Side-chain changes in an antibody Fv modelled against a DUF1476 protein

The target was a DUF1476 domain-containing protein from Polymorphobacter, possibly a single domain of it: MTTFDEREAGFEAKFTHDADVEFRIVARANKLLGTWAAGKLGMTPEASEDYARTVVHAEFEKAGHQGVFDKIFSDLAVRGIGISAADVRAAMDATQAEARHQIMDVA

The starting antibody Fv, numbered sequentially along each chain, was: VH: QVQLQQPGAELVKPGASVKLSCKASGYTFTDYWMHWVKQRPGRGLEWIGRINPKNGETKYNEKFKSKATLTVDKPSSTAYMQLSSLTSEDSAVYYCARGVNNYYGIFRYWGQGTTVTVSS VL: QAVVTQESALTTSPGETVTLTCRSSTGFDDEFDFVNWVQEKPDHLFTGLIGGTDYRFPGVPARFSGSLIGNKAALTITGAQTEDEAIYFCALRDGDNTVFGGGTKLTVL

Modelled complex:
């Protein structure tokens, strides 16, 4: 039971000790996710950076990261890339975890 | 259609308190943080703080921590700011503005402001 | 705490391109610093224009664009119109705080 509370606190906004750190984790996670999707779309490194910014912008429309999911899944589907909804959600989880490691290791 | 409804004016006496309201409509109230901003002529805009209507979590500009208290009433989709120990320096227009989340300050939608006049 | 500086006033004419700037004393990191642009028209009518530095909100005229230019954020109005006469504020995050610039009064003659 304590493990559940610790996972929930580590995953959710209950980690509000340093708002700048949490903000940077979210921003980095969306950048990493955009890079992942750009890779699936076959983009150059330069186009990948631009695409990642559009993924960050998707957060501005809807709460709960739904805007990011909708954008990524739609962009892949329009290009005929066979990535499932579950695969996109898994990528979102993986990039969040990686972003947390990257930001916290610098601290 | 997103709307943030604020009363137009409040006339209050020095030393009193006032509770300003911001009634939200056209969206799910608990999904977005609510921000409060002060405007005085010649002084520009000052950010007061924000509140998460889902759980009541608040963040304050340190300048306003002893002046302002942010609350919400979920059933009425209304955010409140109480200003205490009023002085003439508190005479201003106060706005609510909808943010997106704890991470991004996105100020697309604003109330029309409440003019608070502190007069003896 | 960051100090955010804007031009106090600018004058333009209909059809001209005008650029408003927003400088932060701490500079801008293009990954972690997001700038908001807000328009104030008469009678305290505030409307957001740009979020995330360059994301124009739906319904905002396409003549408005946001960018980073060197160490400044910029709001560019391409083909200014008389109804664009307003005060423009930039805002950015500094820790838990939002910090507004002093505002730029744009006059369109």
């Amino acid at each position: 039971m304590t493990t559940f509370d610790e996972r929930e606190a580590g995953f959710e906004a209950k980690f509000t000790h340093d708002a700048d750190v949490e903000f940077r984790i979210v921003a980095r996670a969306n950048k990493l996710l955009g890079t992942w999707a750009a890779g699936k779309l076959g983009m150059t490194p330069e186009a990948s950076e631009d695409y990642a910014r559009t993924v960050v912008h998707a957060e501005f429309e809807k709460a709960g990261h739904q805007g990011v999911f909708d954008k990524i899944f739609s962009d892949l589907a329009v290009r005929g890339i066979g990535i499932s909804a579950a695969d996109v959600r898994a990528a979102m989880d993986a990039t969040q975890a990686e972003a947390r490691h990257q930001i916290m290791d610098v601290a | 259609q997103v709307q943030l409804q604020q009363p137009g004016a409040e006339l209050v006496k020095p030393g009193a308190s006032v509770k300003l309201s911001c009634k939200a409509s056209g969206y799910t109230f608990t999904d977005y943080w609510m921000h409060w901003v002060k405007q005085r002529p010649g002084r520009g805009l000052e950010w007061i703080g924000r509140i998460n209507p889902k759980n009541g979590e608040t963040k304050y500009n340190e300048k306003f921590k002893s002046k302002a208290t942010l609350t919400v009433d979920k059933p009425s989709s209304t955010a409140y700011m109480q200003l205490s120990s009023l002085t003439s320096e508190d005479s201003a227009v106060y706005y609510c503005a909808r943010g997106v989340n704890n991470y991004y300050g996105i100020f697309r939608y604003w109330g029309q402001g409440t003019t608070v006049t502190v007069s003896s | 705490q960051a100090v955010v500086t804007q031009e106090s006033a600018l004058t333009t004419s209909p059809g001209e391109t005008v650029t408003l700037t927003c400088r932060s004393s701490t500079g801008f990191d293009d990954e972690f610093d997001f700038v908001n642009w807000v328009q104030e028209k008469p009678d305290h009518l505030f409307t957001g224009l740009i979020g995330g530095t360059d994301y124009r909100f739906p319904g905002v005229p396409a003549r408005f664009s946001g960018s980073l230019i060197g160490n400044k954020a910029a709001l560019t109005i391409t083909g200014a119109q008389t109804e664009d006469e307003a005060i423009y504020f930039c805002a950015l995050r500094d820790g838990d705080n939002t910090v507004f610039g002093g505002g730029t009064k744009l006059t369109v003659l």

The site was largely helical. Target F23, V26, V56 and F60 offered a hydrophobic surface, accompanied by the charged D20, R28, K31, R53 and E61 and a loop from K62 to H65. All structures and changes in binding described here were computed, not measured.

The first trial, heavy V100F, was predicted to bind about as well as the starting design. Valine already lay against target F60, and the larger ring reached target E59 as well, to no evident benefit. Valine was retained.

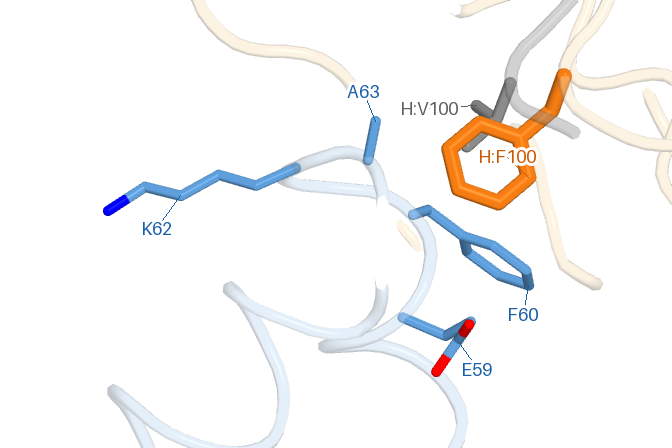
Heavy V100F beside target E59, F60, K62 and A63, with the old side chain gray, the new one orange and target residues blue. In every panel, a dashed line is a polar contact in that particular model; the text follows the consensus of the predictions, so the two can differ.

Given heavy W33F, heavy G105F and light D96G together, the binder was predicted to bind better. Neither heavy position held a steady contact before or after, and light 96 merely went from grazing target A19 to grazing D20. Elsewhere, heavy D31 met target A63, and heavy Y103 left target F23 to hydrogen-bond with H65. The benefit may have been indirect, and no single change could be credited. All three were carried forward.

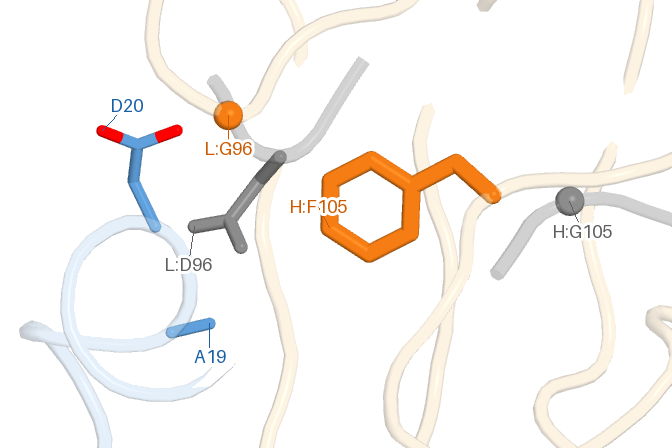
Light D96G and heavy G105F, with target A19 and D20.

The light D30L variant, once modelled, seemed no different in binding from the best design so far. Both side chains only brushed target R53, suggesting that this charge contributed little. The change was not kept.

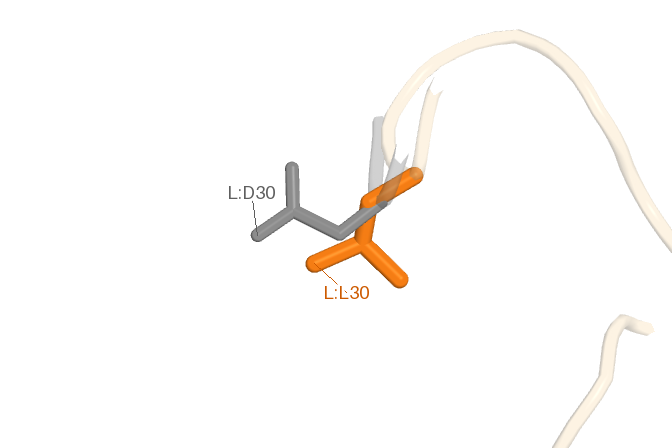
Light D30L, with no target residue near enough to draw.

With light E31Q, Y55A and R93Y, the binder was expected to bind far less tightly. Light E31 had formed salt bridges with target R28 and K31, and light R93 with target D20. Light Y55 had rested on target H57 and F60 and hydrogen-bonded to E61. The variant could not be placed reliably, so its contacts were unknown, and it was discarded.

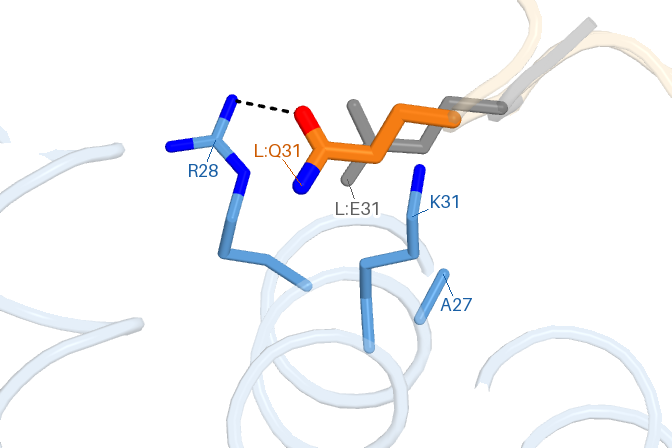
Light E31Q, one of this trial's changes, with target A27, R28 and K31.

Light E31Q alone also gave much weaker predicted binding than the best design so far, and was dropped. Glutamine still lay against target R28 and hydrogen-bonded to it, but the salt bridges were gone. Since glutamine is nearly the same size as glutamate, the negative charge was probably what mattered. This change could by itself have accounted for the preceding result.

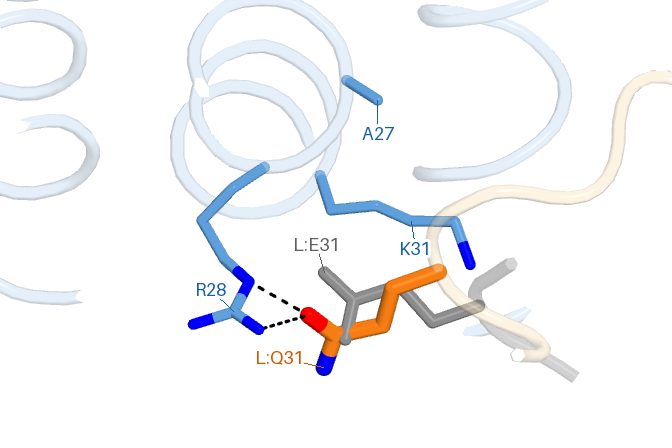
Light E31Q alone, with target A27, R28 and K31.

Given light F34M, the binder was predicted to bind much as before. Phenylalanine had touched target F23, V56 and F60, whereas methionine kept only F23. The heavy D31 contact with target A63 and the heavy Y103 hydrogen bond to target H65 also lapsed, so these appeared dispensable. Phenylalanine stayed.

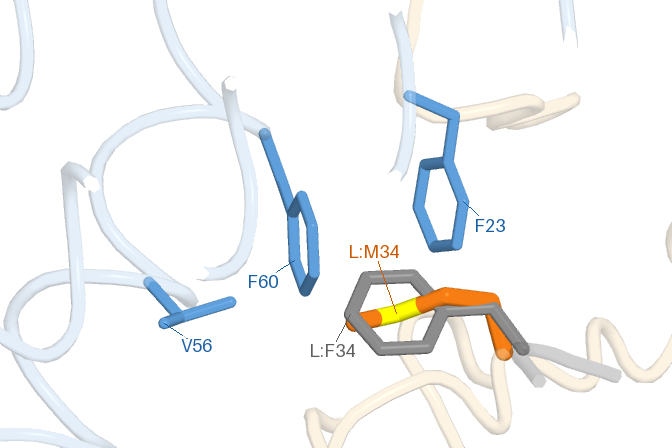
Light F34M, with target F23, V56 and F60.

The modelled heavy Y32I variant appeared to be a weaker binder and was set aside. Tyrosine had only skimmed target A63, and isoleucine made no lasting contact. Nearby, heavy D31, N101 and Y103 lost contacts with target A63, the E59 backbone and H65, respectively. The ring may have supported the neighbouring loops, although the contacts did not establish a cause.

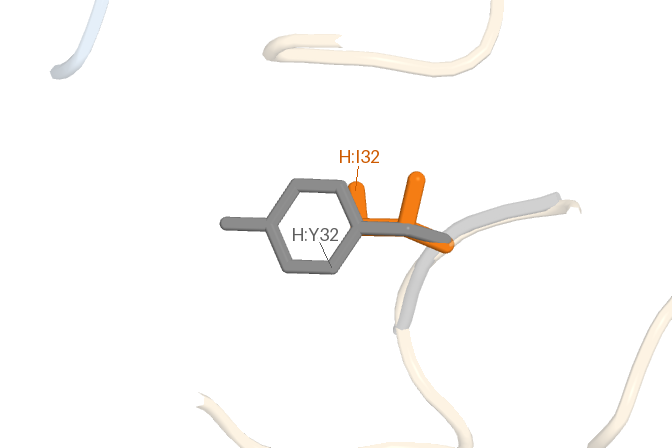
Heavy Y32I, with the old binder laid onto the new pose and no target residue near enough to draw.

With light E31I, F32M and F34L, binding was expected to be far weaker. Isoleucine gave up the salt bridges to target R28 and K31. Light F32 had covered target F23, R24 and A27, but methionine scarcely reached F23 and A27, while leucine at light 34 lost target V56. The missing charge was a likely contributor, leaving the other costs uncertain. None was kept.

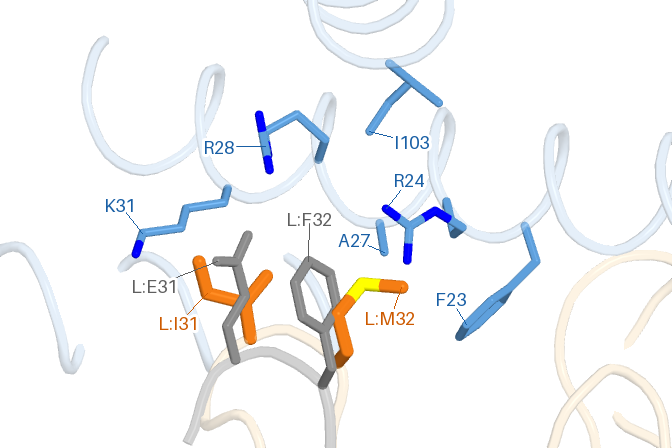
Light F32M and E31I, with target F23, R24, A27, R28, K31 and I103.

Heavy Y104D with light F32R and F34L gave much weaker predicted binding than the best design so far, and no dependable pose. Heavy Y104 had lain across target F23, V26, E59 and F60. Aspartate would have brought charge to this largely hydrophobic patch, and arginine at light 32 might have repelled target R24. These possibilities were not separated, and the set was rejected.

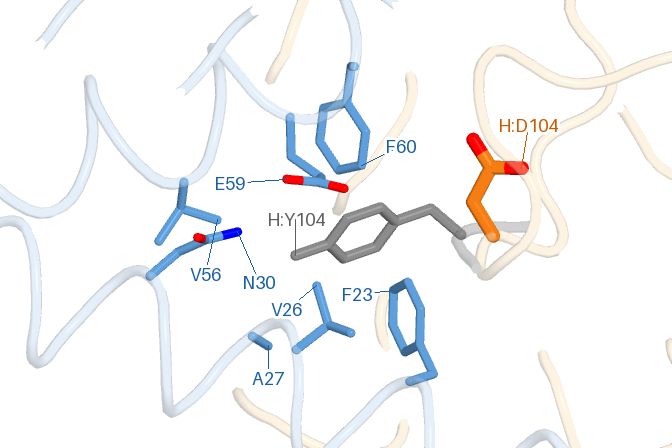
Heavy Y104D, with target F23, V26, A27, N30, V56, E59 and F60.

Given heavy R50E, light D54E and light Y55H, the binder was predicted to bind far worse. Light D54 had formed a salt bridge with target R53 and a hydrogen bond with H57. The longer glutamate merely rested on H57, suggesting that reach mattered as well as charge. Histidine at light 55 preserved the packing but lost the hydrogen bond to target E61, and heavy 50 lost a marginal contact with target A19. The changes, whose individual costs were unknown, were dropped.

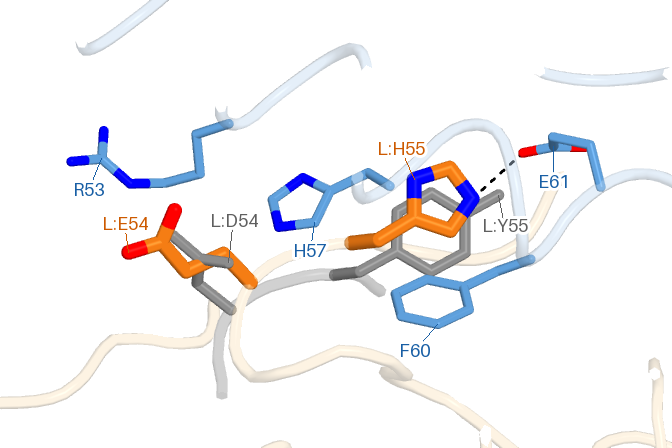
Light Y55H and D54E, with target R53, H57, F60 and E61.

The variant with light F32Q, Y55R and R93I seemed, when modelled, a far weaker binder, and was not pursued. It removed the rings lying on target F23 and F60 along with the charge paired with target D20. Any of these losses could have mattered, but the pose was too uncertain to interpret.

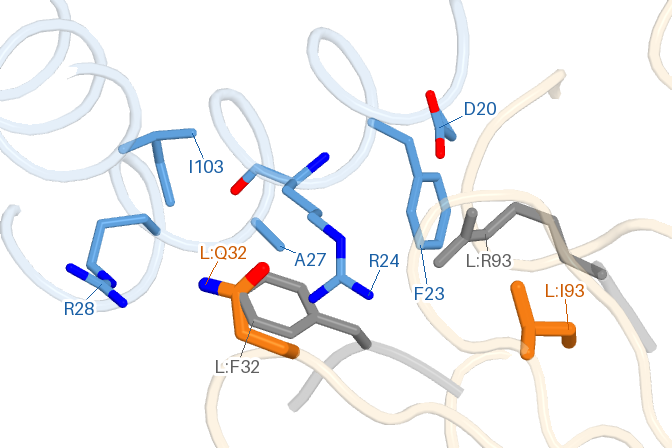
Light F32Q and R93I, with target D20, F23, R24, A27, R28 and I103.

With heavy D31G, heavy E57D and light G51M, the binder was expected to bind less tightly. The shortened heavy residues lost contact with target A63 and a faint touch on H17. Methionine, at a framework position where glycine had hardly reached target F60, now lay against that ring, while heavy I106 lost its hold on it. Crowding was one possible explanation. The set was discarded.

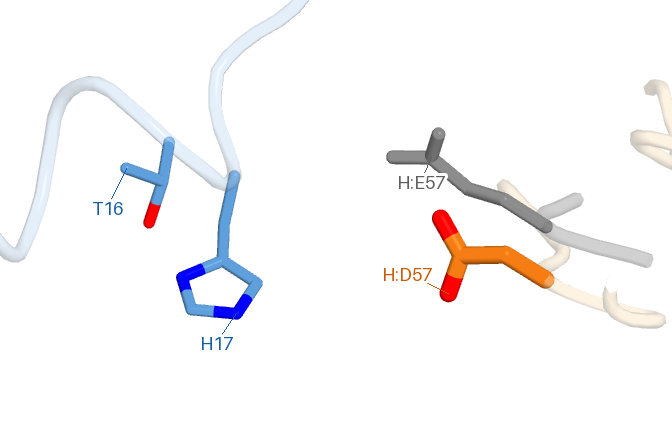
Heavy E57D, with target T16 and H17.

Light E31D, F34M and D54L together gave far weaker predicted binding than the best design so far, with no trustworthy pose. F34M had been tolerated alone, which pointed towards the acidic positions. Aspartate at light 31 may have been too short to pair well with target R28, and leucine could not form a salt bridge with target R53. Nothing was carried forward.

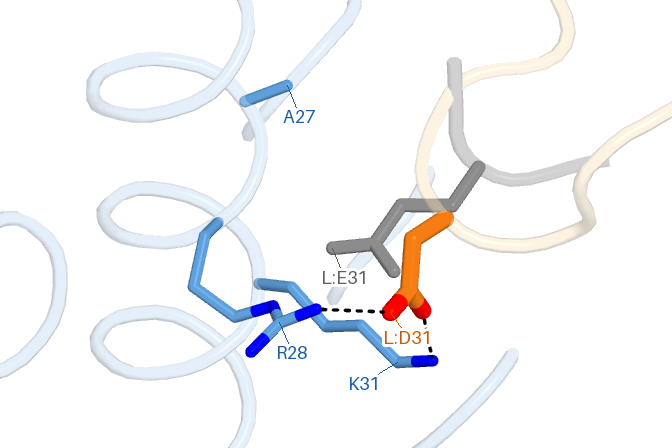
Light E31D, with target A27, R28 and K31.

Given light G96A, the binder was predicted to bind about the same, and glycine remained. Either residue only grazed target D20. Light E31 lost its salt bridge to target K31 without evident cost, suggesting that R28 was its more important partner.

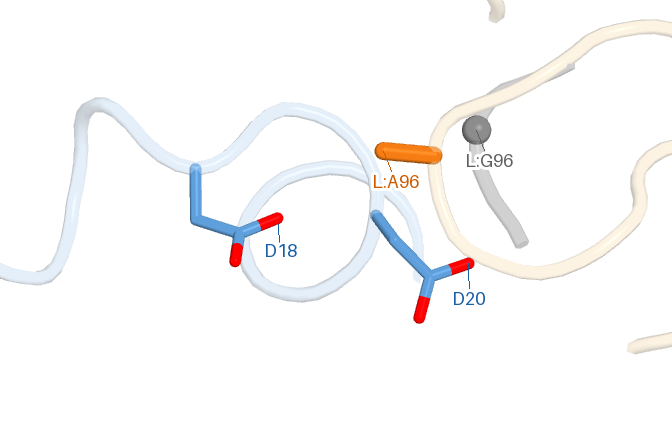
Light G96A, with target D18 and D20.

The modelled light G51F variant appeared to be a much weaker binder and was rejected. Like methionine earlier, the ring pressed against target F60, which glycine had only brushed. The accompanying losses at target A63 and H65 had been tolerated with light F34M, so the likelier explanation was too little room for bulk beside F60.

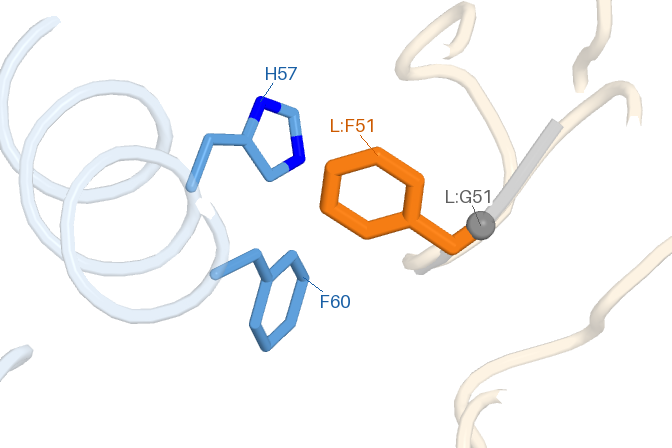
Light G51F, with target H57 and F60.

With heavy N102Y, the binder was expected to bind more tightly. Asparagine had made no steady contact, whereas tyrosine lay against target V26 and H65 and hydrogen-bonded to H65. Heavy Y103 gave up H65 and settled against target F23, V56 and E59, while heavy N101 lost its bond to the target E59 backbone. The new ring seemingly covered the edge of the site and freed its neighbour for the hydrophobic centre. This became the best design so far.

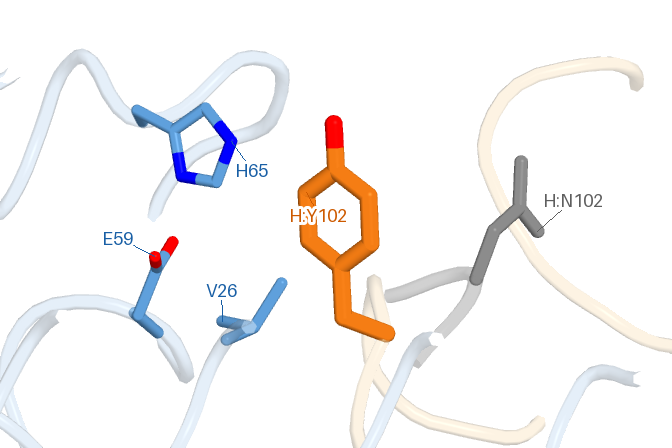
Heavy N102Y, with target V26, E59 and H65 and the old binder laid onto the new pose.

Heavy V100I, heavy F105L and light F32L together gave far weaker predicted binding than that design. Isoleucine reached beyond target F60 to E61 and K62, but heavy 105 lost the contact with target F23 that it had by then acquired, and light 32 exchanged target A27 for D20. The pose shifted, and heavy Y102 no longer packed against target V26 and H65. Hydrophobicity apparently could not substitute for shape, though no single change could be blamed. The set was not kept.

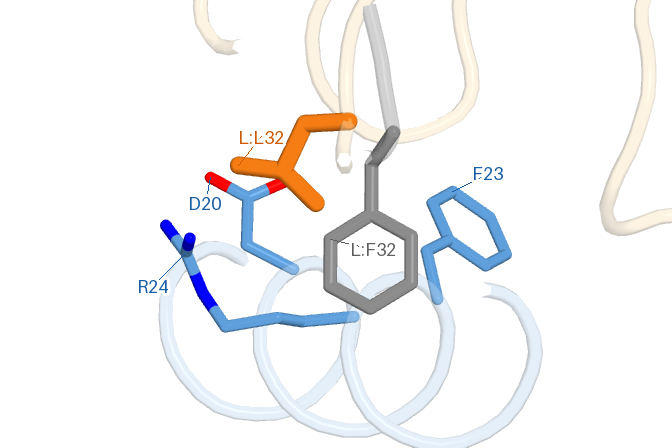
Light F32L, with target D20, F23 and R24 and the old binder laid onto the new pose.

The best design overall carried heavy W33F, N102Y and G105F and light D96G. It was predicted to bind far better than the starting design, with moderate confidence in its modelled interface. Its sequence was: VH: QVQLQQPGAELVKPGASVKLSCKASGYTFTDYFMHWVKQRPGRGLEWIGRINPKNGETKYNEKFKSKATLTVDKPSSTAYMQLSSLTSEDSAVYYCARGVNYYYFIFRYWGQGTTVTVSS VL: QAVVTQESALTTSPGETVTLTCRSSTGFDDEFDFVNWVQEKPDHLFTGLIGGTDYRFPGVPARFSGSLIGNKAALTITGAQTEDEAIYFCALRDGGNTVFGGGTKLTVL

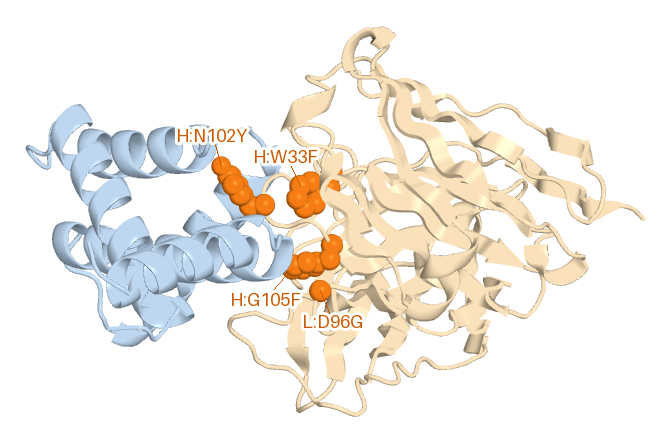
The final complex, with the target pale blue, the binder pale orange and side chains differing from the start as orange spheres.

The predictions favored aromatic cover of target F23, V26, V56 and F60, supplied by heavy Y103, Y104 and F105 and light F32 and Y55, although most of this evidence came from combined changes. Light 34 accepted methionine, and heavy 100 accepted phenylalanine. Around this centre, the clearest preferences were for glutamate at light 31 facing target R28 and tyrosine at heavy 102 reaching target V26 and H65. Less directly, the predictions favored aspartate at light 54 for target R53 and H57, the light Y55 hydroxyl for target E61, and arginine at light 93 for target D20. They argued against neutralizing light 31, replacing heavy Y32 with isoleucine, placing bulk at light 51 and, more tentatively, introducing charge against the hydrophobic centre.